# Fitting an antibody to the X-box domain of phospholipase C-like protein 2

A loop phenylalanine, with lysines and a glutamate nearby, marks this site on the PI-PLC X-box domain of mouse inactive phospholipase C-like protein 2. The binder is an antibody Fv, numbered sequentially along each chain.

Target: QDMKQPLSHYFINSSHNTYLIEDQFRGPSDITGYIRALKMGCRSVELDVWDGPDNEPVIYTGHTMTSQIVFRSVIDIINKYAFFASEYPLILCLENHCSIKQQKVMVQHMKKILGDKLYTTSPNMEESYLPSPDVLKGKILIKAK

Starting antibody: VH: QVQLQESGPGLVKPSETLSLTCTVSGFSSDPLVIHWVRQAPGKGLEWLGVIIEDGDKGYNTPFTSRLTISVDTSKNQFSLKLSSVTAADTAVYYCARQLAGVVRHWGQGTLVTVSS VL: EIVLTQSPDFQSVTPKEKVTITCRASQSVGNNLHWYQQKPDQSPKLLIKHASELMSGIPSRFSGSGSGTDFTLTINSLEAEDAATYYCQQLSILSSTFGQGTKLEIK

Modelled complex:
Amino acid sequence: QDMKQPLSHYFINSSHNTYLIEDQFRGPSDITGYIRALKMGCRSVELDVWDGPDNEPVIYTGHTMTSQIVFRSVIDIINKYAFFASEYPLILCLENHCSIKQQKVMVQHMKKILGDKLYTTSPNMEESYLPSPDVLKGKILIKAK
Amino acid sequence: QVQLQESGPGLVKPSETLSLTCTVSGFSSDPLVIHWVRQAPGKGLEWLGVIIEDGDKGYNTPFTSRLTISVDTSKNQFSLKLSSVTAADTAVYYCARQLAGVVRHWGQGTLVTVSS
Amino acid sequence: EIVLTQSPDFQSVTPKEKVTITCRASQSVGNNLHWYQQKPDQSPKLLIKHASELMSGIPSRFSGSGSGTDFTLTINSLEAEDAATYYCQQLSILSSTFGQGTKLEIK
């Protein structure tokens, strides 16, 4: 467990992609796009996360610095709208490019903001076994990409 | 745990504006989403519109020229105004709360009669 | 605009019979189809959400099925208290439609 990344306690395997809706975009260029996707019932949201200034992770939607969005702000939106259209689990697909230092900041933000909505795997559970979607109602799952 | 209460005048004269308030009480950590639905005596349910507390709203198409739905988030009050009413607008008016993609909680409804 | 057409409009049924009410959507609504029961002088009550999910506290004699455009509400072994009007509803972002209703009476 000391050899695992800080995010390893939250990851689920990729076989649970069946919650995706047609909205497969790589994420919008601004916050309102995330809100719109969640309001439309999207059950999977992709986050391409990179180190940002001031020890704050950012999400890039393109190849320029002008297209970044603060990670914390997206997590705030997810917390507010995750279950707007559905009580079924929401999957956050993280493409993590952050240093270890900023991965800890990502985890801190997710824990603080999402609270009880954040699904944590038991240290004693195998990663390939997840409860049914009914058991995971109201939960937000982290999936590595 | 969330309760909804419609209020407003029970009688409105033709050609005037029908004005109703839905007061939402009880704790909610999710955005409030309020629907307005009416039911003429002896008739079925007719969806009028919806508003999210962030300001997004939608109206049933026949009503787009006469209907205004609004929210005062400081008071958790949602308002409906229907202009230029006729006898055909006589109905029980409900406000109802959407939660997790379904209209889950309904107010008691309030009868509005449009008559001279 | 999505139109929901229920069938039948009215049905008089004997207690303990099986009752089937249908709802057809003019275009696909996926599973965003919900069923309500309304008794006289009462607010509508949600019975089934998302086509087939029975709400807590609703008797197991109620069930729902279907997806896309064709949906069914079934009441197995009808009871006297089931006399009511039943509505289907589609709900999308910032829009909704109700079916015209199906009134059930008990003989």

Every structure here, and every gain, loss or lack of change in binding, is a computational estimate rather than a measurement. Each candidate is compared with the parent sequence, the best design up to that point.

## Around target Glu87, Tyr88 and Lys39

Heavy-chain Ala100 rests against target Glu87. Is alanine 100 to glycine likely to make the antibody stickier?

Prediction: No, likely far less sticky. No reliable binding arrangement emerges. Removing the methyl group may cost packing and loosen the CDR-H3 loop.

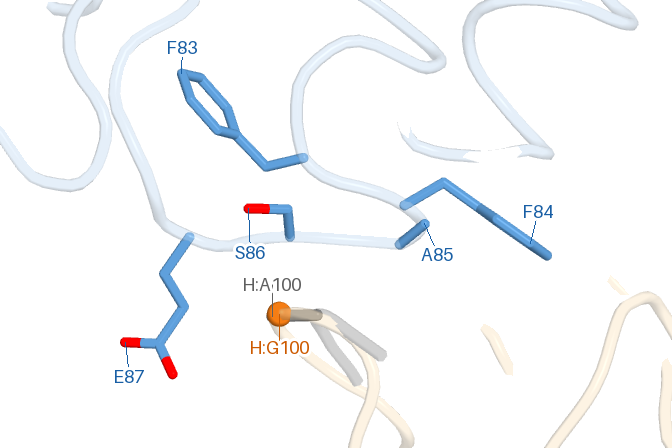
Heavy-chain alanine 100 to glycine beside target Phe83 through Glu87, with the old residue gray, the new orange and the target blue. Throughout, dashed lines are the polar contacts of just the one model drawn; a bond that most other predictions lack is treated as absent in the text.

Light-chain Glu53 packs against and hydrogen-bonds to target Tyr88, but lies near the like charge of target Glu87. Would glutamate 53 to leucine be worth keeping?

Prediction: Not especially; modelled binding barely changes. Leucine only grazes Tyr88, while heavy-chain Asp30 gains a salt bridge to target Lys117. Relief from repulsion may offset the lost contacts.

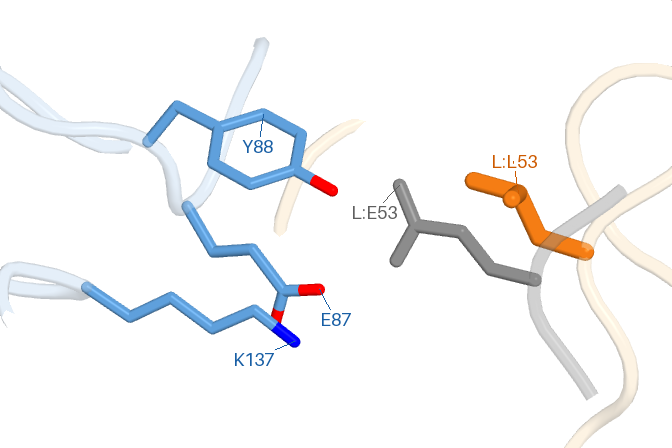
Light-chain glutamate 53 to leucine, with target Glu87, Tyr88 and Lys137.

Heavy-chain Val102 has no steady target contact, and light-chain Ile93 leans on target Lys39. Does valine 102 to isoleucine with isoleucine 93 to glycine give tighter, looser or the same binding?

Prediction: Much looser in the model. The complex cannot be placed with confidence. Lost packing on Lys39 is a plausible cause, though the substitutions are not separated.

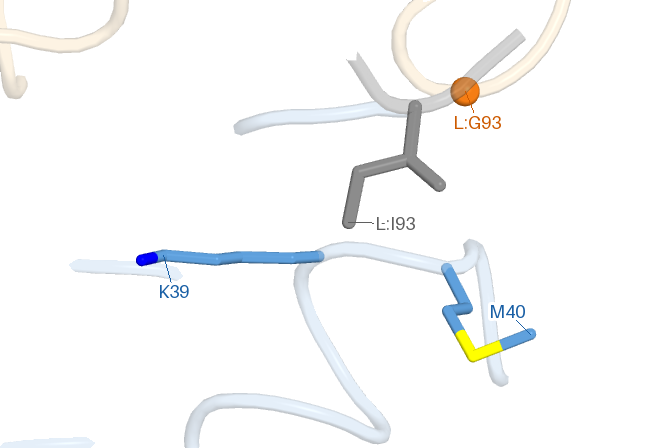
Light-chain isoleucine 93 to glycine, with target Lys39 and Met40.

Heavy-chain Ile52 touches target Lys39 and Phe84, and light-chain Ile93 shares that lysine. Is isoleucine 52 to valine with isoleucine 93 to glutamine likely to add stickiness?

Prediction: No, likely less sticky. Valine retains only Phe84, and glutamine finds no steady partner. Losing both nonpolar contacts with Lys39 may be responsible.

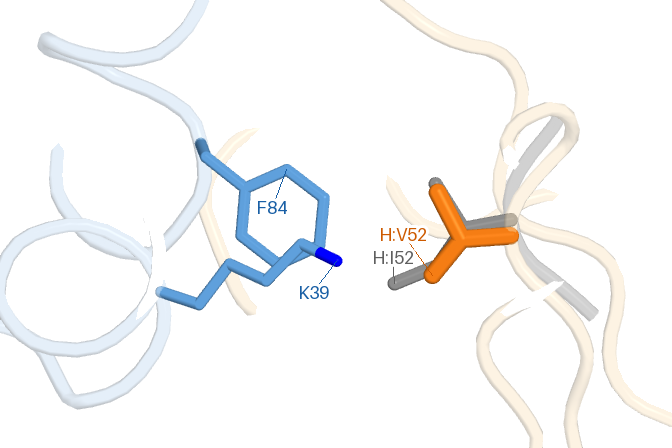
Heavy-chain isoleucine 52 to valine, with target Lys39 and Phe84.

Heavy-chain Ala100 and light-chain Ile93 meet target Glu87 and Lys39, respectively. Would alanine 100 to glycine with isoleucine 93 to tyrosine be worth adopting?

Prediction: No, computed binding declines sharply. The antibody's placement is uncertain. Glycine alone does similar damage, so the tyrosine cannot be judged.

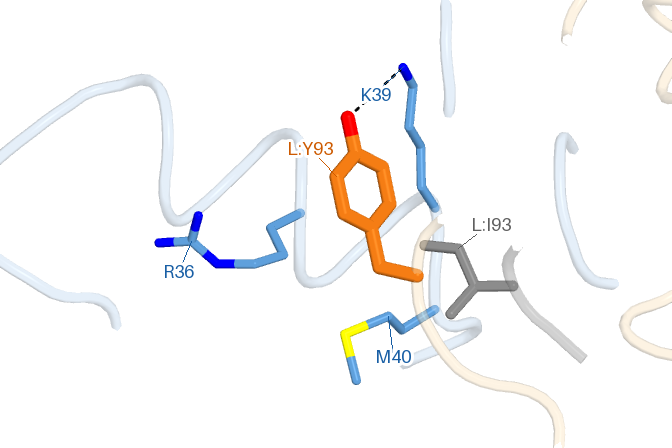
Light-chain isoleucine 93 to tyrosine, with target Arg36, Lys39 and Met40.

Light-chain Glu53 still hydrogen-bonds to target Tyr88. What is the verdict on glutamate 53 to phenylalanine: tighter, looser or the same?

Prediction: About the same, as modelled. Like leucine, the ring only brushes Tyr88, suggesting that this position contributes little overall.

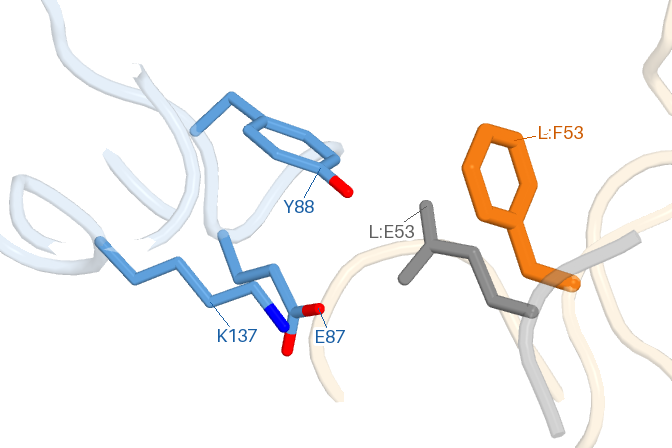
Light-chain glutamate 53 to phenylalanine, with target Glu87, Tyr88 and Lys137.

## Target Phe84 and its surroundings

Heavy-chain Val33 sits against target Phe84. Is valine 33 to phenylalanine likely to make the antibody stickier?

Prediction: No, likely far less sticky. No dependable complex is found. The larger ring probably takes space that Phe84 needs.

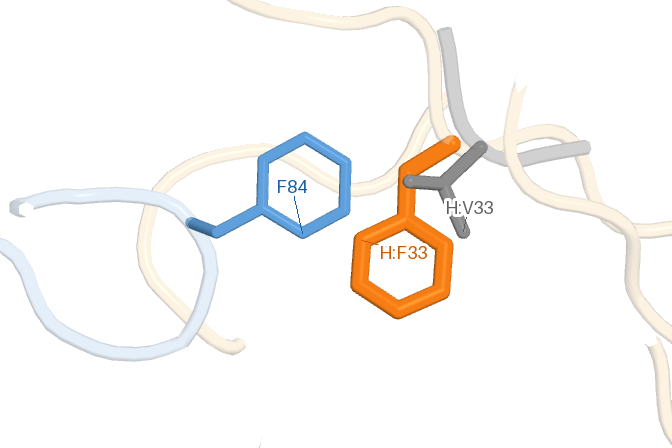
Heavy-chain valine 33 to phenylalanine, with target Phe84.

Heavy-chain Ala100 offers target Glu87 only a small side chain. Would alanine 100 to leucine be worth keeping?

Prediction: Not especially; expected binding barely changes. Leucine reaches target Phe83 as well as Glu87, but heavy-chain Ile52 loses target Lys39. There seems to be room for bulk here, with little reward for it.

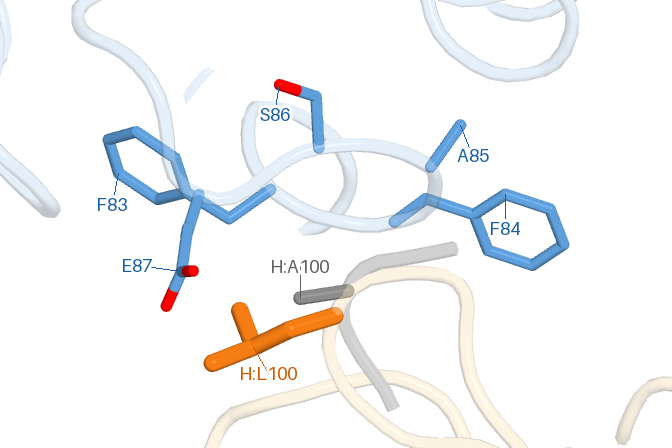
Heavy-chain alanine 100 to leucine, with target Phe83 through Glu87.

Neither heavy-chain Val102 nor light-chain Ser92 steadily touches the target. Is binding tighter, looser or the same with valine 102 to isoleucine and serine 92 to glutamine?

Prediction: Much the same in the model. Neither new residue engages the target, and heavy-chain Ile52 slips off target Lys39. Tolerance of isoleucine here suggests that light-chain Gly93 drives the loss when those two are paired.

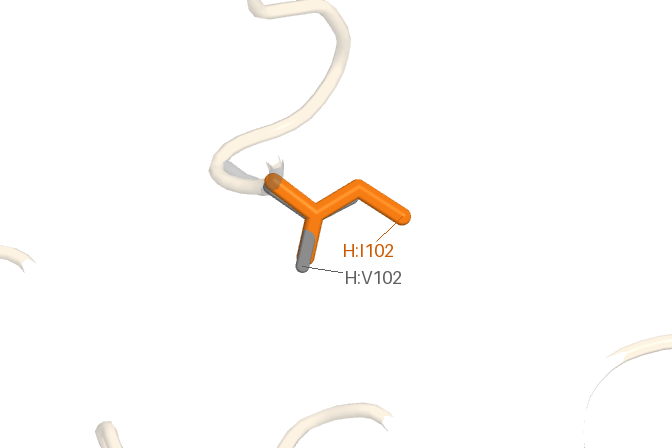
Heavy-chain valine 102 to isoleucine, with no target residue close enough to show.

Heavy-chain Ala100 contacts target Glu87, and light-chain Ile93 contacts target Lys39. Is alanine 100 to arginine with isoleucine 93 to proline likely to add stickiness?

Prediction: Yes, likely stickier, and this candidate becomes the parent sequence. Arginine lies against target Phe83 and Glu87, and proline against target Met40. Positive charge may suit Glu87 even without a salt bridge, and proline may stiffen CDR-L3, but this comparison cannot divide the credit.

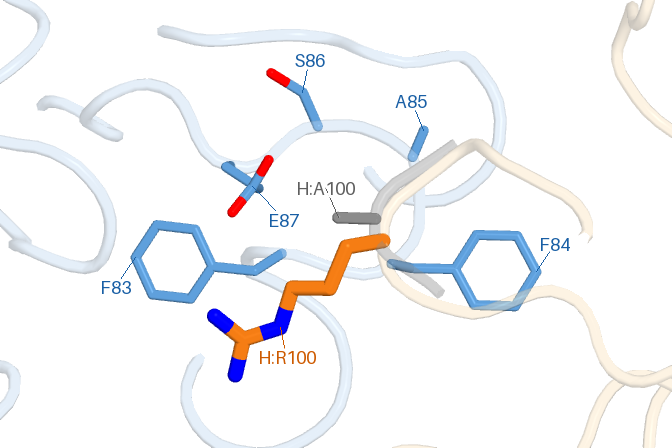
Heavy-chain alanine 100 to arginine, with target Phe83 through Glu87.

## CDR-H2 and CDR-H1 against the target helices

In this parent sequence, heavy-chain Glu53 forms a salt bridge with target Lys80. Would glutamate 53 to aspartate be worth adopting?

Prediction: Not especially; computed binding hardly moves. The salt bridge survives, so either length of acid appears adequate.

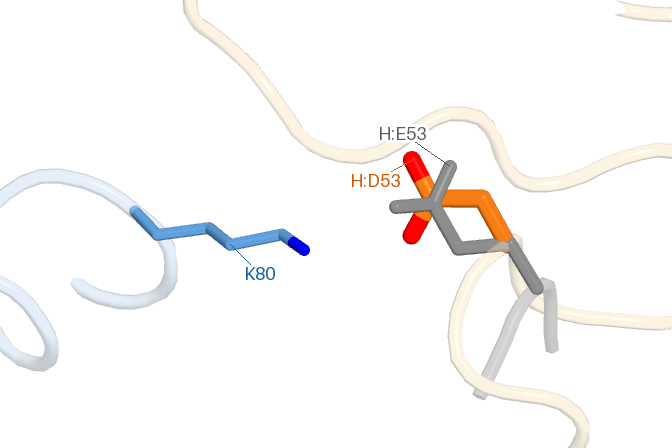
Heavy-chain glutamate 53 to aspartate, with target Lys80.

Heavy-chain Ile52 packs against target Lys39 and Phe84. What is the verdict on isoleucine 52 to valine alone: tighter, looser or the same?

Prediction: Tighter in the model, and valine joins the parent sequence. It keeps Phe84 and gives up Lys39, which does not explain the gain. The earlier loss with this substitution may reflect the accompanying light-chain Gln93 or the different parent sequence.

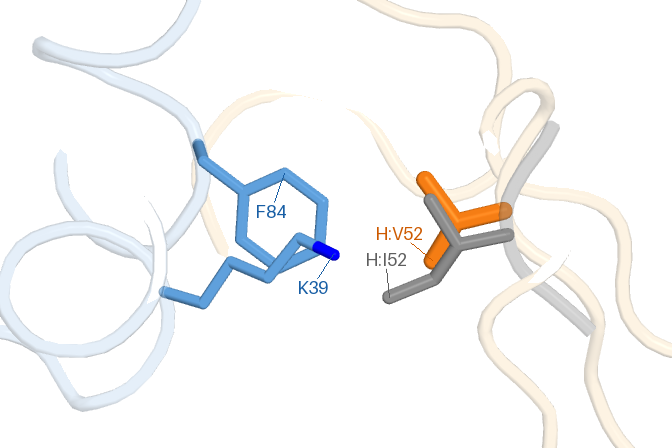
Heavy-chain isoleucine 52 to valine, with target Lys39 and Phe84.

Heavy-chain Pro31 touches target Lys80, Tyr81 and Phe84. Is proline 31 to valine likely to make the antibody stickier?

Prediction: Yes, likely stickier, and the substitution is carried forward. Valine packs against Lys80 and Tyr81 and adds a backbone-to-backbone hydrogen bond with Lys80. Heavy-chain Ser29 gains a hydrogen bond and Asp30 a salt bridge to target Lys117, while heavy-chain Gln98 bonds to the Phe84 backbone. Replacing proline supplies a backbone NH and may let the loop settle more favorably.

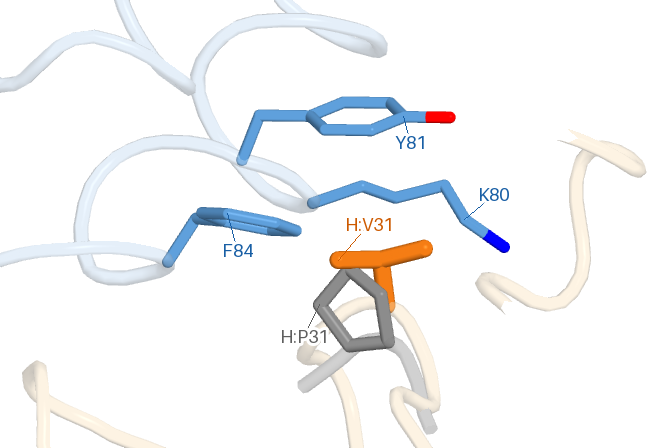
Heavy-chain proline 31 to valine, with target Lys80, Tyr81 and Phe84.

## CDR-H3 along the target backbone

Heavy-chain Arg100 now shares a backbone hydrogen bond with target Phe83 and rests on target Glu87. Would arginine 100 to glutamine be worth keeping?

Prediction: No, modelled binding declines slightly. Both contacts persist, light-chain Lys49 gains packing against Glu87, and light-chain Glu53 nears the like-charged target Asp134. Losing positive charge in this acidic neighborhood may explain the small cost.

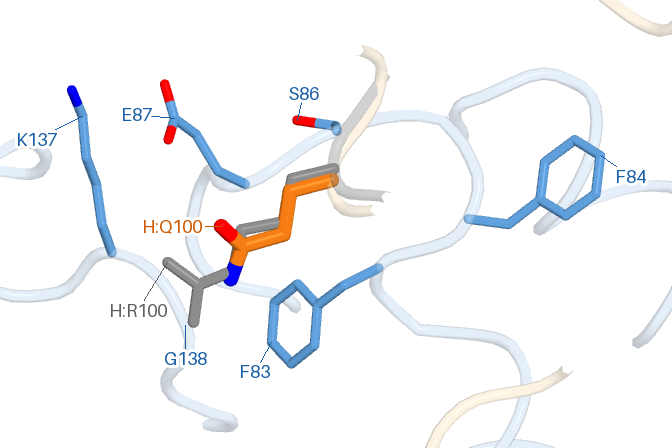
Heavy-chain arginine 100 to glutamine, with target Phe83, Phe84, Glu87 and Lys137.

Heavy-chain Gln98 bonds to the target Phe84 backbone, while heavy-chain Arg100 meets target Phe83 and Glu87. Is binding tighter, looser or the same with glutamine 98 to leucine and arginine 100 to alanine?

Prediction: About the same, as computed. Leucine only skims Phe84, but alanine keeps Glu87 and makes backbone hydrogen bonds with both phenylalanines. Light-chain Lys49 is no longer near the like-charged target Lys137, and light-chain Pro93 loses target Met40. These changes may cancel.

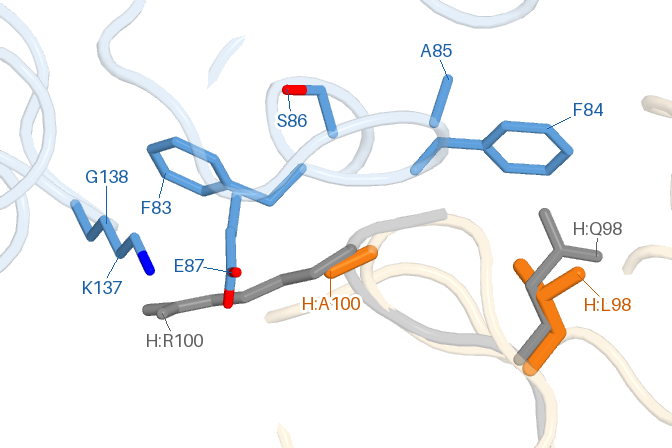
Heavy-chain glutamine 98 to leucine and arginine 100 to alanine, with target Phe83 through Glu87 and Lys137.

## From target Lys117 across to Lys39

Heavy-chain Asp30 forms a salt bridge with target Lys117. Is aspartate 30 to tryptophan likely to add stickiness?

Prediction: No, likely far less sticky. Tryptophan lies against target Phe83 and Lys117, but that packing apparently cannot replace the charge pair.

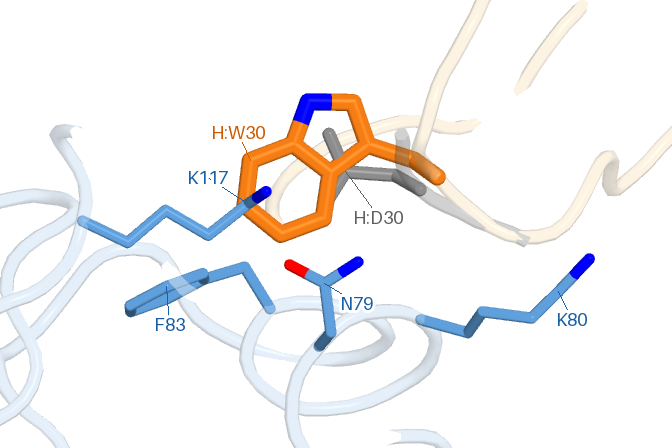
Heavy-chain aspartate 30 to tryptophan, with target Asn79, Lys80, Phe83 and Lys117.

Heavy-chain Ser29 hydrogen-bonds to target Lys117, and light-chain Pro93 touches target Met40. Would serine 29 to glutamine with proline 93 to methionine be worth adopting?

Prediction: Not especially; expected binding barely changes. Glutamine grazes target Asn79, Lys80 and Lys117, while methionine covers target Lys39 and Met40. Added packing may balance the lost hydrogen bond.

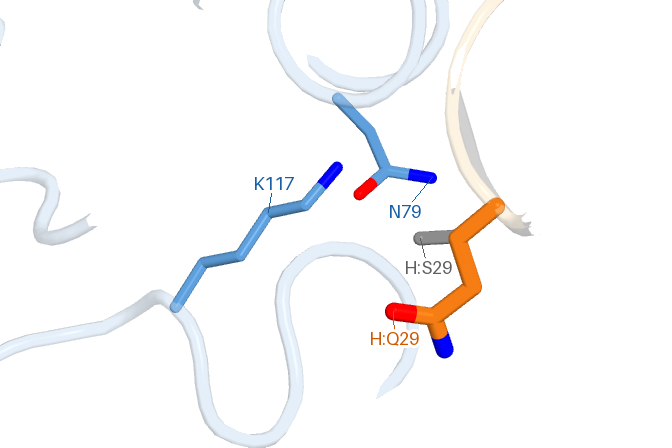
Heavy-chain serine 29 to glutamine, with target Asn79 and Lys117.

Heavy-chain Arg100 still engages target Phe83 and Glu87. What is the verdict on arginine 100 to alanine alone: tighter, looser or the same?

Prediction: Looser in the model. Alanine bonds through its backbone to target Phe83 and Phe84 and touches target Ser86 and Glu87, and heavy-chain Arg104 gains a salt bridge to Glu87. However, heavy-chain Gln98 loses its bond to Phe84 and light-chain Pro93 leaves target Met40. Arginine may help position the wider interface, and heavy-chain Leu98 seems to compensate for its absence in the earlier pairing.

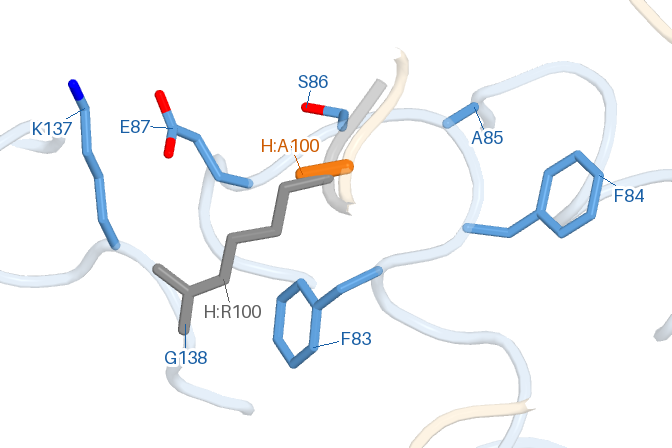
Heavy-chain arginine 100 to alanine, with target Phe83 through Glu87 and Lys137.

Heavy-chain Asp54 forms a salt bridge with target Lys39 and a hydrogen bond with target Tyr81, while light-chain Pro93 meets target Met40. Is aspartate 54 to valine with proline 93 to tyrosine likely to make the antibody stickier?

Prediction: No, likely far less sticky. No trustworthy bound arrangement appears. Valine cannot make either polar contact, and tyrosine may crowd its surroundings, so either could be responsible.

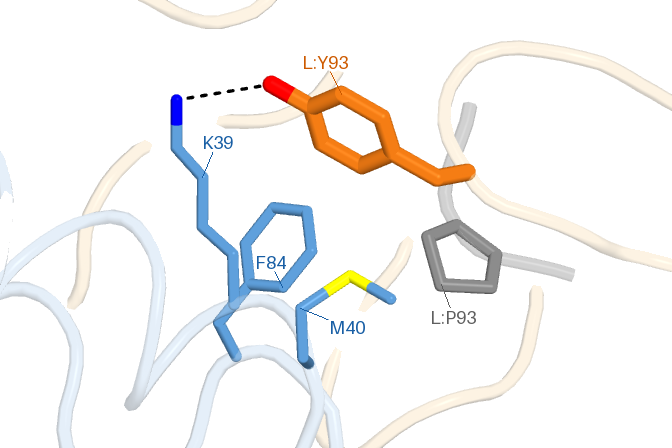
Light-chain proline 93 to tyrosine, with target Lys39, Met40 and Phe84.

## The whole interface

Best design overall: VH: QVQLQESGPGLVKPSETLSLTCTVSGFSSDVLVIHWVRQAPGKGLEWLGVIVEDGDKGYNTPFTSRLTISVDTSKNQFSLKLSSVTAADTAVYYCARQLRGVVRHWGQGTLVTVSS VL: EIVLTQSPDFQSVTPKEKVTITCRASQSVGNNLHWYQQKPDQSPKLLIKHASELMSGIPSRFSGSGSGTDFTLTINSLEAEDAATYYCQQLSPLSSTFGQGTKLEIK

It carries heavy-chain proline 31 to valine, isoleucine 52 to valine and alanine 100 to arginine, plus light-chain isoleucine 93 to proline. Its predicted binding is far better than that of the starting antibody, and its interface is modelled with confidence.

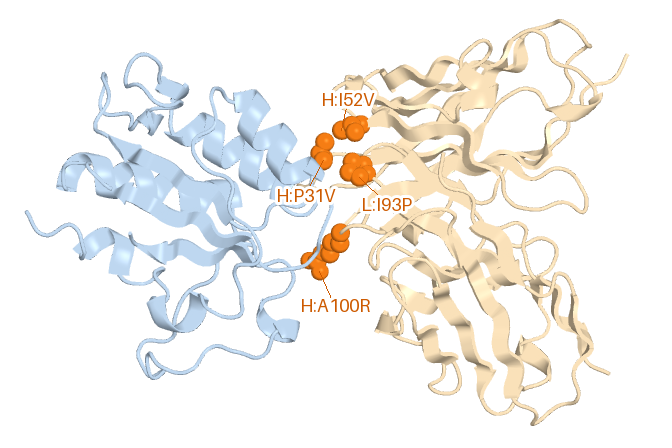
The final complex, with the target pale blue, the antibody pale orange and the substituted side chains as orange spheres.

The predictions favor compact nonpolar side chains at the center: heavy-chain Val33 and Val52 against target Phe84, and heavy-chain Val31 against target Lys80 and Tyr81, with its backbone free to hydrogen-bond. Around them, acids meet the target's lysines. Heavy-chain Asp30 pairs with target Lys117, heavy-chain Glu53 or Asp53 with target Lys80, and heavy-chain Asp54 and Asp56 with target Lys39.

Heavy-chain Gln98, Arg100 and Gly101 hold the target backbone at Phe83 and Phe84, with arginine slightly favored over glutamine at position 100. Light-chain Lys49 pairs with target Glu87, and light-chain position 93 appears to suit proline or perhaps methionine against target Met40. The predictions argue against glycine at heavy-chain 100, a large ring at heavy-chain 33, and trading the heavy-chain Asp30 salt bridge for bulk. Glycine at light-chain 93 and loss of heavy-chain Asp54 also look risky, though that evidence comes only from paired substitutions.